# Mutating a minibinder against a transthyretin-like target

The starting design is a 93-residue minibinder that pairs its fourth strand with a strand of its target, an Actinomycetes transthyretin/hydroxyisourate hydrolase domain-containing protein. All structures and binding outcomes here are computed, not measured.

Target: MKLSIHITDSAFGVAAADVDVLLRCHVDGGWKDLVRGRTGADGTLAVWSGAPLESGVYQLVCDLDGYYAILGTVPLHPRAIVEFRVSDPVADLHLPLVVSSHSCLSYRGVS

Starting design: HSKGGYFLELKVYVEKDGDFTQYRVAVKSNSKEVLEKFEKELEKYTEEKGVPAAIWISKDPLGNYYLNVNVNSEKHKKIIKEFGEKLIEEELQ

Co-folded model of the target and the binder:
């Protein structure tokens, strides 16, 4: 399966490149870190590719402090956290995220 | 390593954050197109071997590109490193 995220900066209408993204899994009242990556020049990242992703609850933790620091801005949200359910361990999942220094919007993309 | 106007270089990094260790295998080149071809081959290979990976292409300030693969174990790092070396060797033949 392939889990992907696409981050767009709504303030400038551009891809949010080089954003640090952590995938973590909910376990026993806490979180287990699985893998970390960064968005490419087009704002996309295949954050989990090459294996099934077990059914459960997951989070993508996106570092907005780091991204906006390069732009000289302090964001309202230091991180964007997208919590989502995986029901089919082999089905692809695409998660768009639209950010600004004052807002975050996530939704399920067409995969 | 080079071939008629572009180069390919494999690099390996280890990143530690408390108990979480991340291994990165990266292929550096001045050719985005070759790295996009390698990205497709790596996606197929990781699926074939069952290696969970984060995969992206980045660009540095000097205009060079990196195909990056992050994995969470030394076993998977070795698998990706060996495949990356094979891709480079075959491309330069």
């Amino acid at each position: 399966m392939k889990l992907s995220i696409h981050i767009t900066d709504s303030a400038f209408g551009v891809a949010a490149a080089d954003v640090d993204v952590l995938l973590r899994c909910h376990v026993d009242g806490g979180w287990k870190d699985l893998v970390r990556g960064r968005t490419g020049a087009d704002g996309t990242l295949a954050v989990w590719s090459g294996a099934p992703l077990e059914s459960g609850v997951y989070q993508l933790v996106c570092d907005l402090d780091g991204y906006y620091a390069i732009l000289g801005t302090v964001p309202l949200h230091p991180r964007a956290i997208v919590e989502f359910r995986v029901s089919d361990p082999v089905a692809d999942l695409h998660l768009p995220l639209v950010v600004s220094s004052h807002s975050c919007l996530s939704y399920r993309g067409v995969s | 390593h080079s071939k008629g106007g572009y180069f390919l270089e494999l690099k390996v990094y280890v990143e530690k954050d408390g108990d979480f260790t991340q291994y990165r295998v990266a292929v550096k080149s001045n050719s985005k197109e070759v790295l996009e071809k390698f990205e497709k081959e790596l996606e197929k290979y990781t699926e074939e071997k069952g290696v969970p990976a984060a995969i992206w292409i980045s660009k540095d300030p000097l205009g060079n590109y990196y195909l990056n693969v992050n994995v969470n174990s030394e076993k998977h790092k070795k698998i990706i490193k060996e495949f990356g070396e094979k891709l480079i060797e075959e491309e330069l033949q």

Residues belong to the binder unless marked as the target's. Ala53 and Ile55 form backbone hydrogen bonds with target Ser49 and Ala46. Strand 3 covers target Asp33 through Arg36, while helix 1 reaches target Lys2. Each round mutates the parent, the best design so far.

## p.Glu47Gln and p.Ser73Thr

Problem: Helix residue Glu47 grazes target Gly50; loop residue Ser73 has no lasting contact. What do these mutations do?

Solution: The rank is essentially unchanged, and the parent stays. Gln47 still grazes target Gly50, and Thr73 remains unengaged.

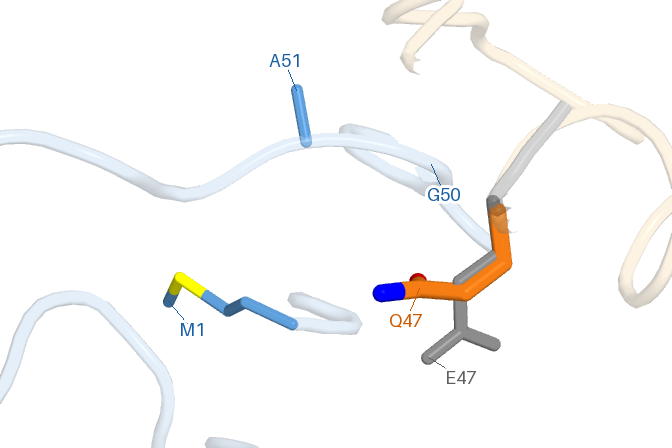
p.Glu47Gln (old side chain gray, new orange) near target Met1, Gly50 and Ala51 (blue). Only one of the repeated predictions is pictured each time, with dashes for its possible hydrogen bonds; the text goes by what most predictions agree on, which may be fewer bonds.

## p.Phe20Met and p.Ala54Lys

Problem: Phe20, on strand 3, covers target Asp33 through Val35; Ala54, on strand 4, meets target Val47. What follows?

Solution: Predicted affinity decreases sharply. No reliable pose emerges, perhaps because lysine brings bulk and charge into a tight, nonpolar spot.

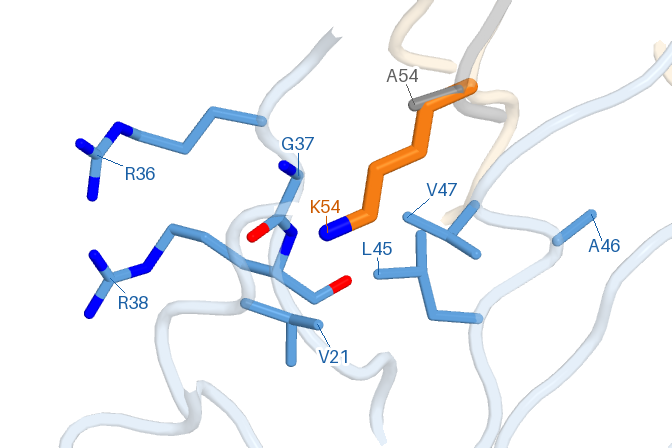
p.Ala54Lys overlaid on the parent's pose, near target Leu45 and Val47.

## p.Glu43Lys and p.Ala54His

Problem: Helix residue Glu43 salt-bridges target Lys2, and Ala54 touches target Val47. How does this pair fare?

Solution: It ranks far lower, with no dependable pose. Charge repulsion and crowding are both plausible causes.

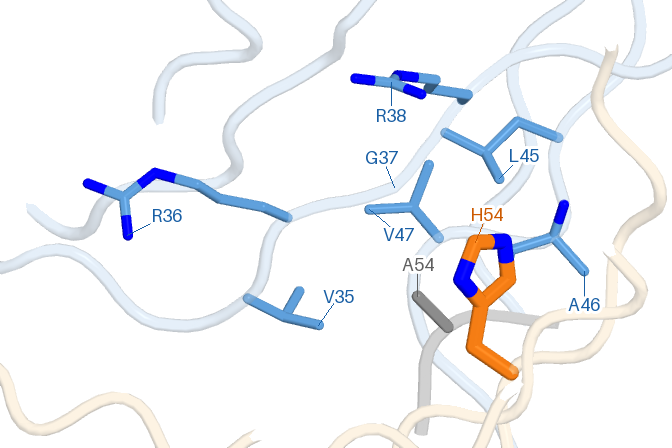
p.Ala54His near target Val35, Leu45 and Val47.

## p.Val51Leu and p.Ala54Gly

Problem: Loop residue Val51 shares a backbone hydrogen bond with target Gly50; Ala54 meets target Val47. What if one grows and the other shrinks?

Solution: By the model, binding becomes much less likely. Both replacements only brush the target. Glycine may sacrifice packing and loosen the strand.

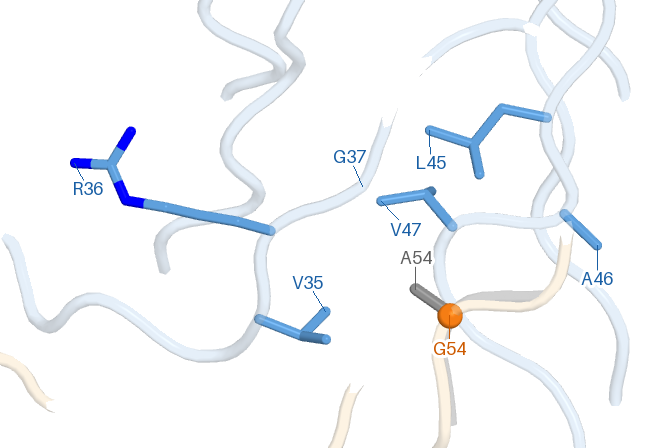
p.Ala54Gly near target Val35, Ala46 and Val47.

## p.Glu43Tyr and p.Ala54Gly

Problem: Glu43 pairs with target Lys2, and Ala54 contacts target Val47. Where does this variant rank?

Solution: Far lower. Tyr43 lies against target Lys2, Ala46 and Ser49 but cannot form a salt bridge. Sparse Gly54 contact and Val51's lost backbone bond may also contribute.

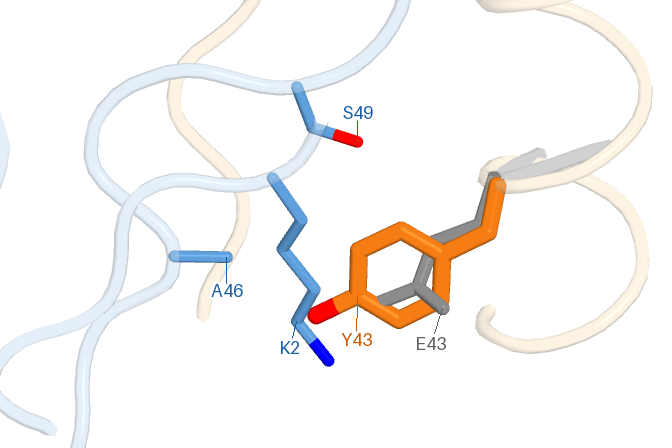
p.Glu43Tyr near target Lys2, Ala46 and Ser49.

## p.Asp17Ala and p.Glu43Arg

Problem: Asp17, on strand 2, salt-bridges target Arg36, as Glu43 does target Lys2. What does replacing both acids do?

Solution: Predicted affinity decreases. Both bridges vanish and Arg43 puts positive charge beside target Lys2, suggesting that charge pairing matters.

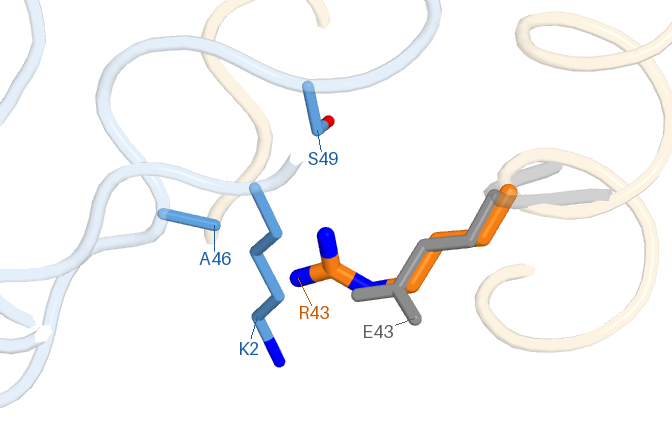
p.Glu43Arg near target Lys2 and Ser49.

## p.Val51Pro and p.Ala53Tyr

Problem: Val51 and Ala53 make backbone bonds with target Gly50 and Ser49, respectively. How do two rings fare here?

Solution: The design ranks higher and becomes the parent. Tyr53 keeps its backbone bond and rests against both target residues. Pro51 cannot donate a hydrogen bond, but binder Gly50 now bonds with target Gly50. Added packing or a stiffer loop could explain the gain.

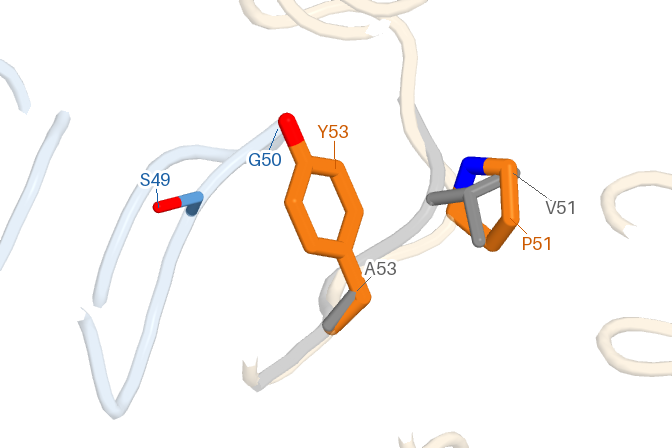
p.Val51Pro and p.Ala53Tyr near target Ser49 and Gly50.

## p.Gln22Ile and p.Glu47His

Problem: Gln22, on strand 3, contacts target Val35 and hydrogen-bonds to target Arg36's backbone; Glu47 skims target Gly50. What happens?

Solution: Predicted affinity decreases greatly. The pose shifts, and neither replacement holds contact. Isoleucine's inability to form glutamine's hydrogen bond may be responsible.

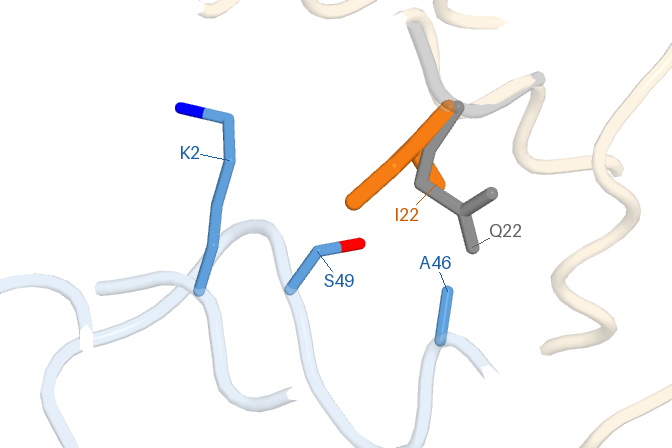
p.Gln22Ile, with the parent overlaid on the new pose and target Lys2, Ala46 and Ser49 drawn.

## p.Lys49Ile and p.Pro52Arg

Problem: In the loop, Lys49's backbone bonds with target Gly50, and Pro52 rests on target Trp48 and Ala51. How does the rank respond?

Solution: It ends up much lower. Ile49 disengages, and Arg52 retains only target Trp48. Removing proline may relax a useful loop shape.

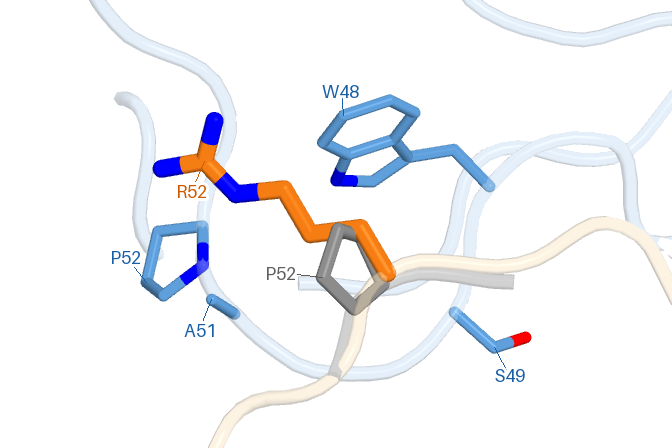
p.Pro52Arg near target Trp48 and Ala51.

## p.Gln22Glu and p.Glu48Tyr

Problem: Gln22 bonds to target Arg36's backbone, and helix residue Glu48 to target Met1 and Gly50. What is the effect?

Solution: The variant is less likely to bind, by the model. Those bonds give way to glancing contacts. Glutamate lacks glutamine's side-chain donor, which may outweigh any attraction to target Arg36.

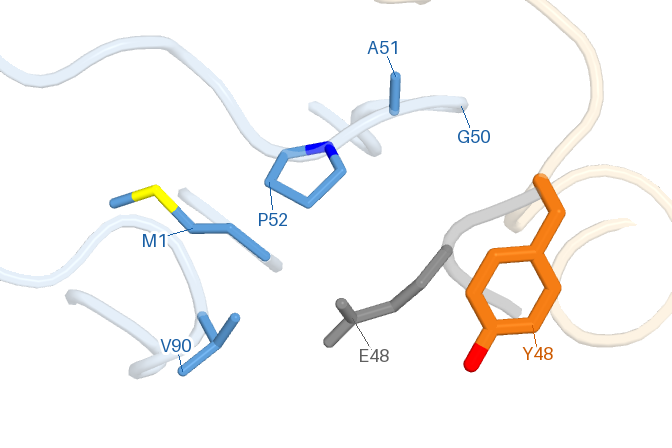
p.Glu48Tyr near target Met1 and Gly50.

## p.Phe20Tyr and p.Glu47His

Problem: Phe20 spans target Asp33 through Arg36, while Glu47 brushes target Gly50. What do a hydroxyl and an imidazole change?

Solution: Predicted affinity decreases. Tyr20 loses target Leu34 and Val35, His47 makes no lasting contact, and the loop's contacts rearrange. Either mutation could be responsible.

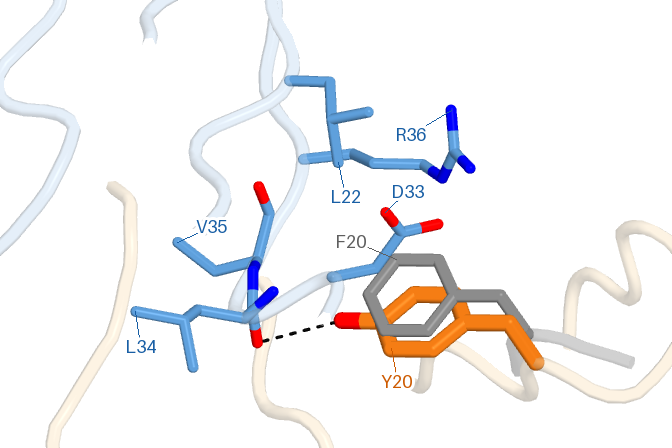
p.Phe20Tyr near target Asp33 through Arg36.

## p.Phe20Ala and p.Glu48Arg

Problem: Phe20 covers that same stretch, and Glu48 bonds with target Met1 and Gly50. Where does this pair land?

Solution: It ranks about level with the parent, which is retained. Neither replacement holds onto the target, so the contacts do not explain this result.

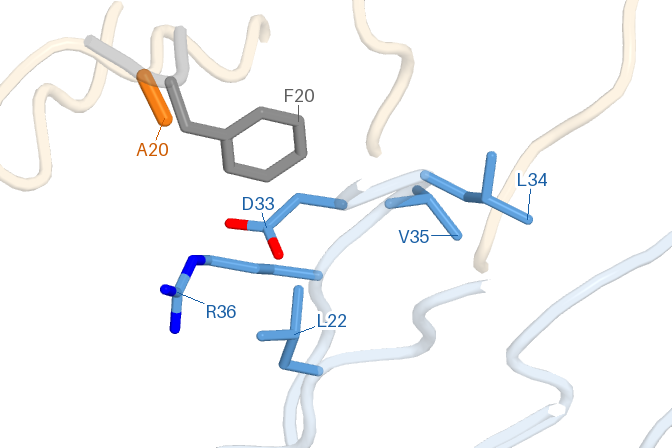
p.Phe20Ala near target Leu22, Leu34 and Val35.

## p.Ala54Met and p.Trp56Gln

Problem: On strand 4, Ala54 meets target Val47, and Trp56 covers target Gly37, Arg38 and Leu45. What comes of redistributing bulk?

Solution: Binding is far less likely, by the model. Met54 reaches further, to target Val21 and Leu23, and Gln56 bonds to target Arg38's backbone. However, Pro52 leaves target Trp48, suggesting a distorted fit; losing tryptophan's broad face may also hurt.

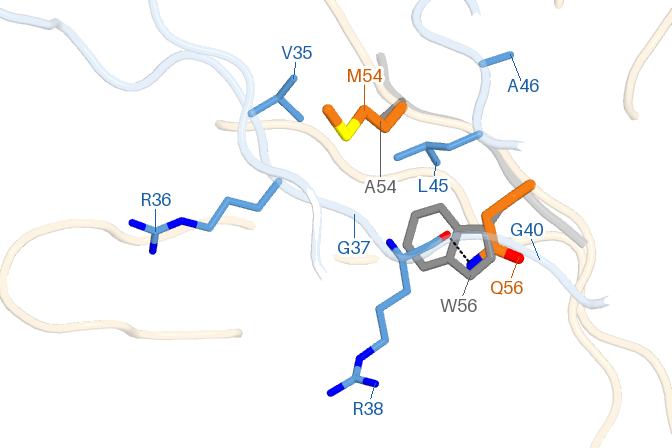
p.Ala54Met and p.Trp56Gln near target Val35, Arg38 and Leu45.

## p.Tyr53Ser and p.Asn70Trp

Problem: Tyr53 lies against target Ser49 and Gly50; Asn70, on strand 5, bonds to target Arg36's backbone. What results?

Solution: The design ranks far lower, and its pose is uncertain. Tryptophan may be too large for asparagine's polar niche.

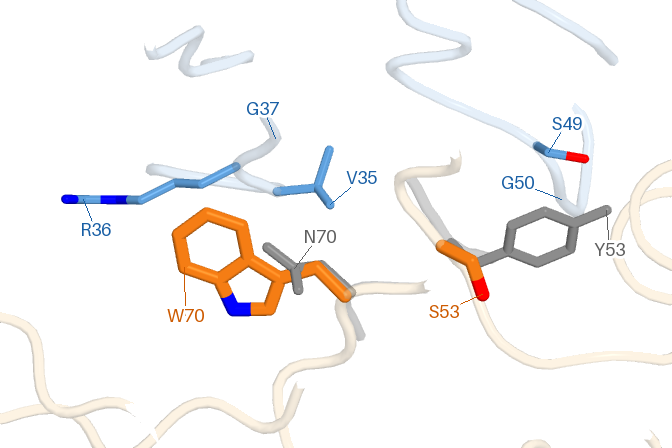
p.Tyr53Ser and p.Asn70Trp with target Arg36, Ser49 and Gly50.

## p.Glu43Leu and p.Glu47Asp

Problem: Glu43 salt-bridges target Lys2, and Glu47 grazes target Gly50. How does predicted affinity respond?

Solution: It decreases. Both replacements touch the target only lightly, and the missing salt bridge is a likely contributor.

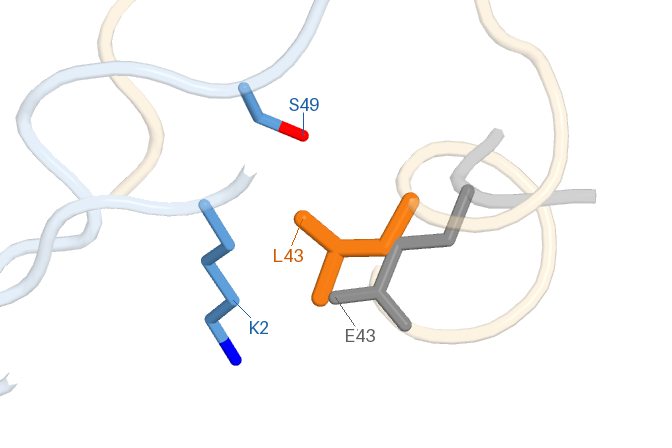
p.Glu43Leu near target Lys2 and Ser49.

## p.Arg24Met and p.Tyr53His

Problem: Arg24, on strand 3, skims target Arg38; Tyr53 contacts target Ser49 and Gly50. What is the outcome?

Solution: The pair ranks much lower. Met24 disengages, while His53 bonds to target Ser49 but loses target Gly50. Loop contacts also shift, though these changes hardly explain so large a drop.

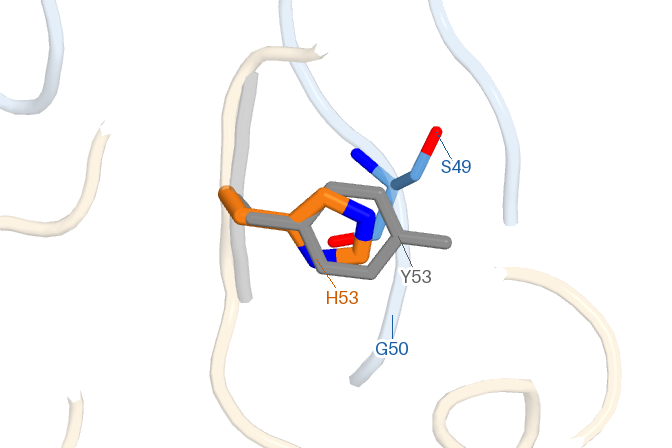
p.Tyr53His near target Ser49 and Gly50.

## p.Lys49Thr and p.Ala54Leu

Problem: Lys49's backbone bonds with target Gly50, and Ala54 touches target Val47. How do branched side chains fare?

Solution: Predicted affinity decreases. Thr49 loses the bond. Leu54 adds target Val35, Arg36 and Leu45, but Gln22 and Pro52 lose packing, suggesting that bulk here unsettles other contacts.

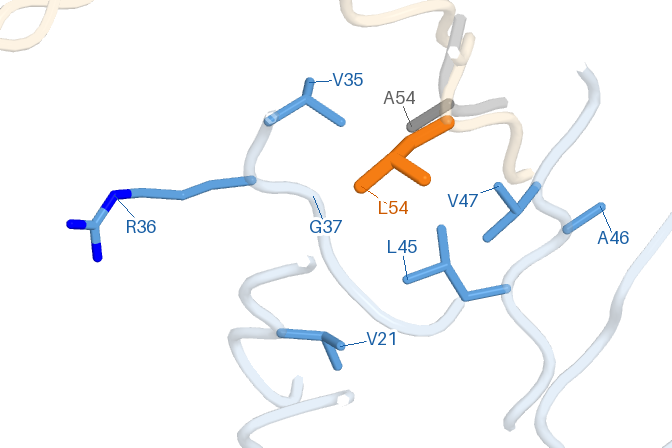
p.Ala54Leu near target Val35, Leu45 and Val47.

## p.Glu47Gln and p.Tyr53Ala

Problem: Glu47 brushes target Gly50, and Tyr53 rests on target Ser49 and Gly50. What does this combination do?

Solution: Predicted affinity increases, and both mutations are kept. Gln47 contacts target Met1, Ser49 and Gly50, and both it and Thr46 hydrogen-bond to target Ser49. Ala53 retains its backbone bond. Since Gln47 brought no evident gain earlier, its new contacts may depend on Pro51 and the room tyrosine vacates.

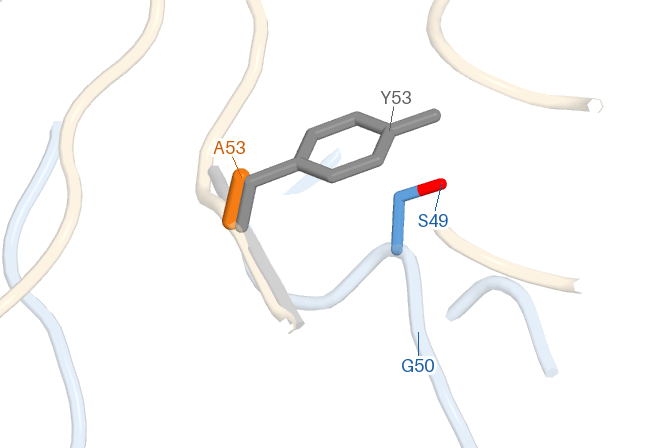
p.Tyr53Ala near target Ser49 and Gly50.

## The design carrying p.Glu47Gln and p.Val51Pro

The best design ranks far higher than the start. With Ala53 restored, it differs by just these two mutations.

Final design: HSKGGYFLELKVYVEKDGDFTQYRVAVKSNSKEVLEKFEKELEKYTQEKGPPAAIWISKDPLGNYYLNVNVNSEKHKKIIKEFGEKLIEEELQ

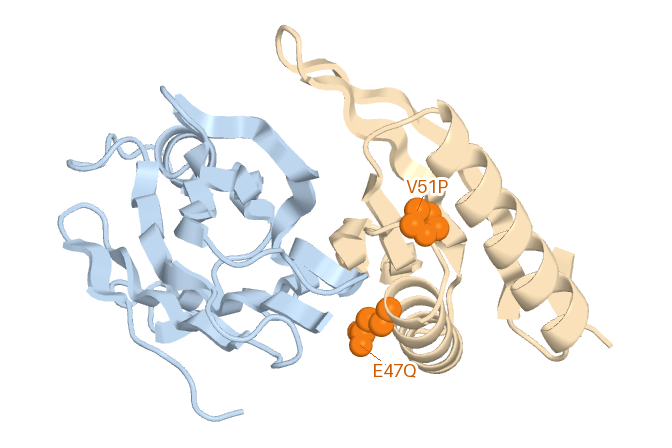
The final complex, target pale blue and binder pale orange, with Gln47 and Pro51 as orange spheres.

## What this target wants

The predictions favor backbone pairing along strand 4, with alanine at 54 against target Val47 and Trp56's broad ring alongside. They favor acids at 17 and 43 facing target Arg36 and Lys2, and amides at 22 and 70 bonding to target Arg36's backbone. Around target Trp48 through Gly50, they prefer Gln47, Pro51, Pro52 and Ala53 together. Phe20 and Glu48 appear more dispensable than their contacts suggest.

Because mutations came in pairs, individual preferences remain inferences. Still, the predictions argue against glycine or bulk at 54, positive or uncharged residues at 43, and giving up Gln22's hydrogen bond.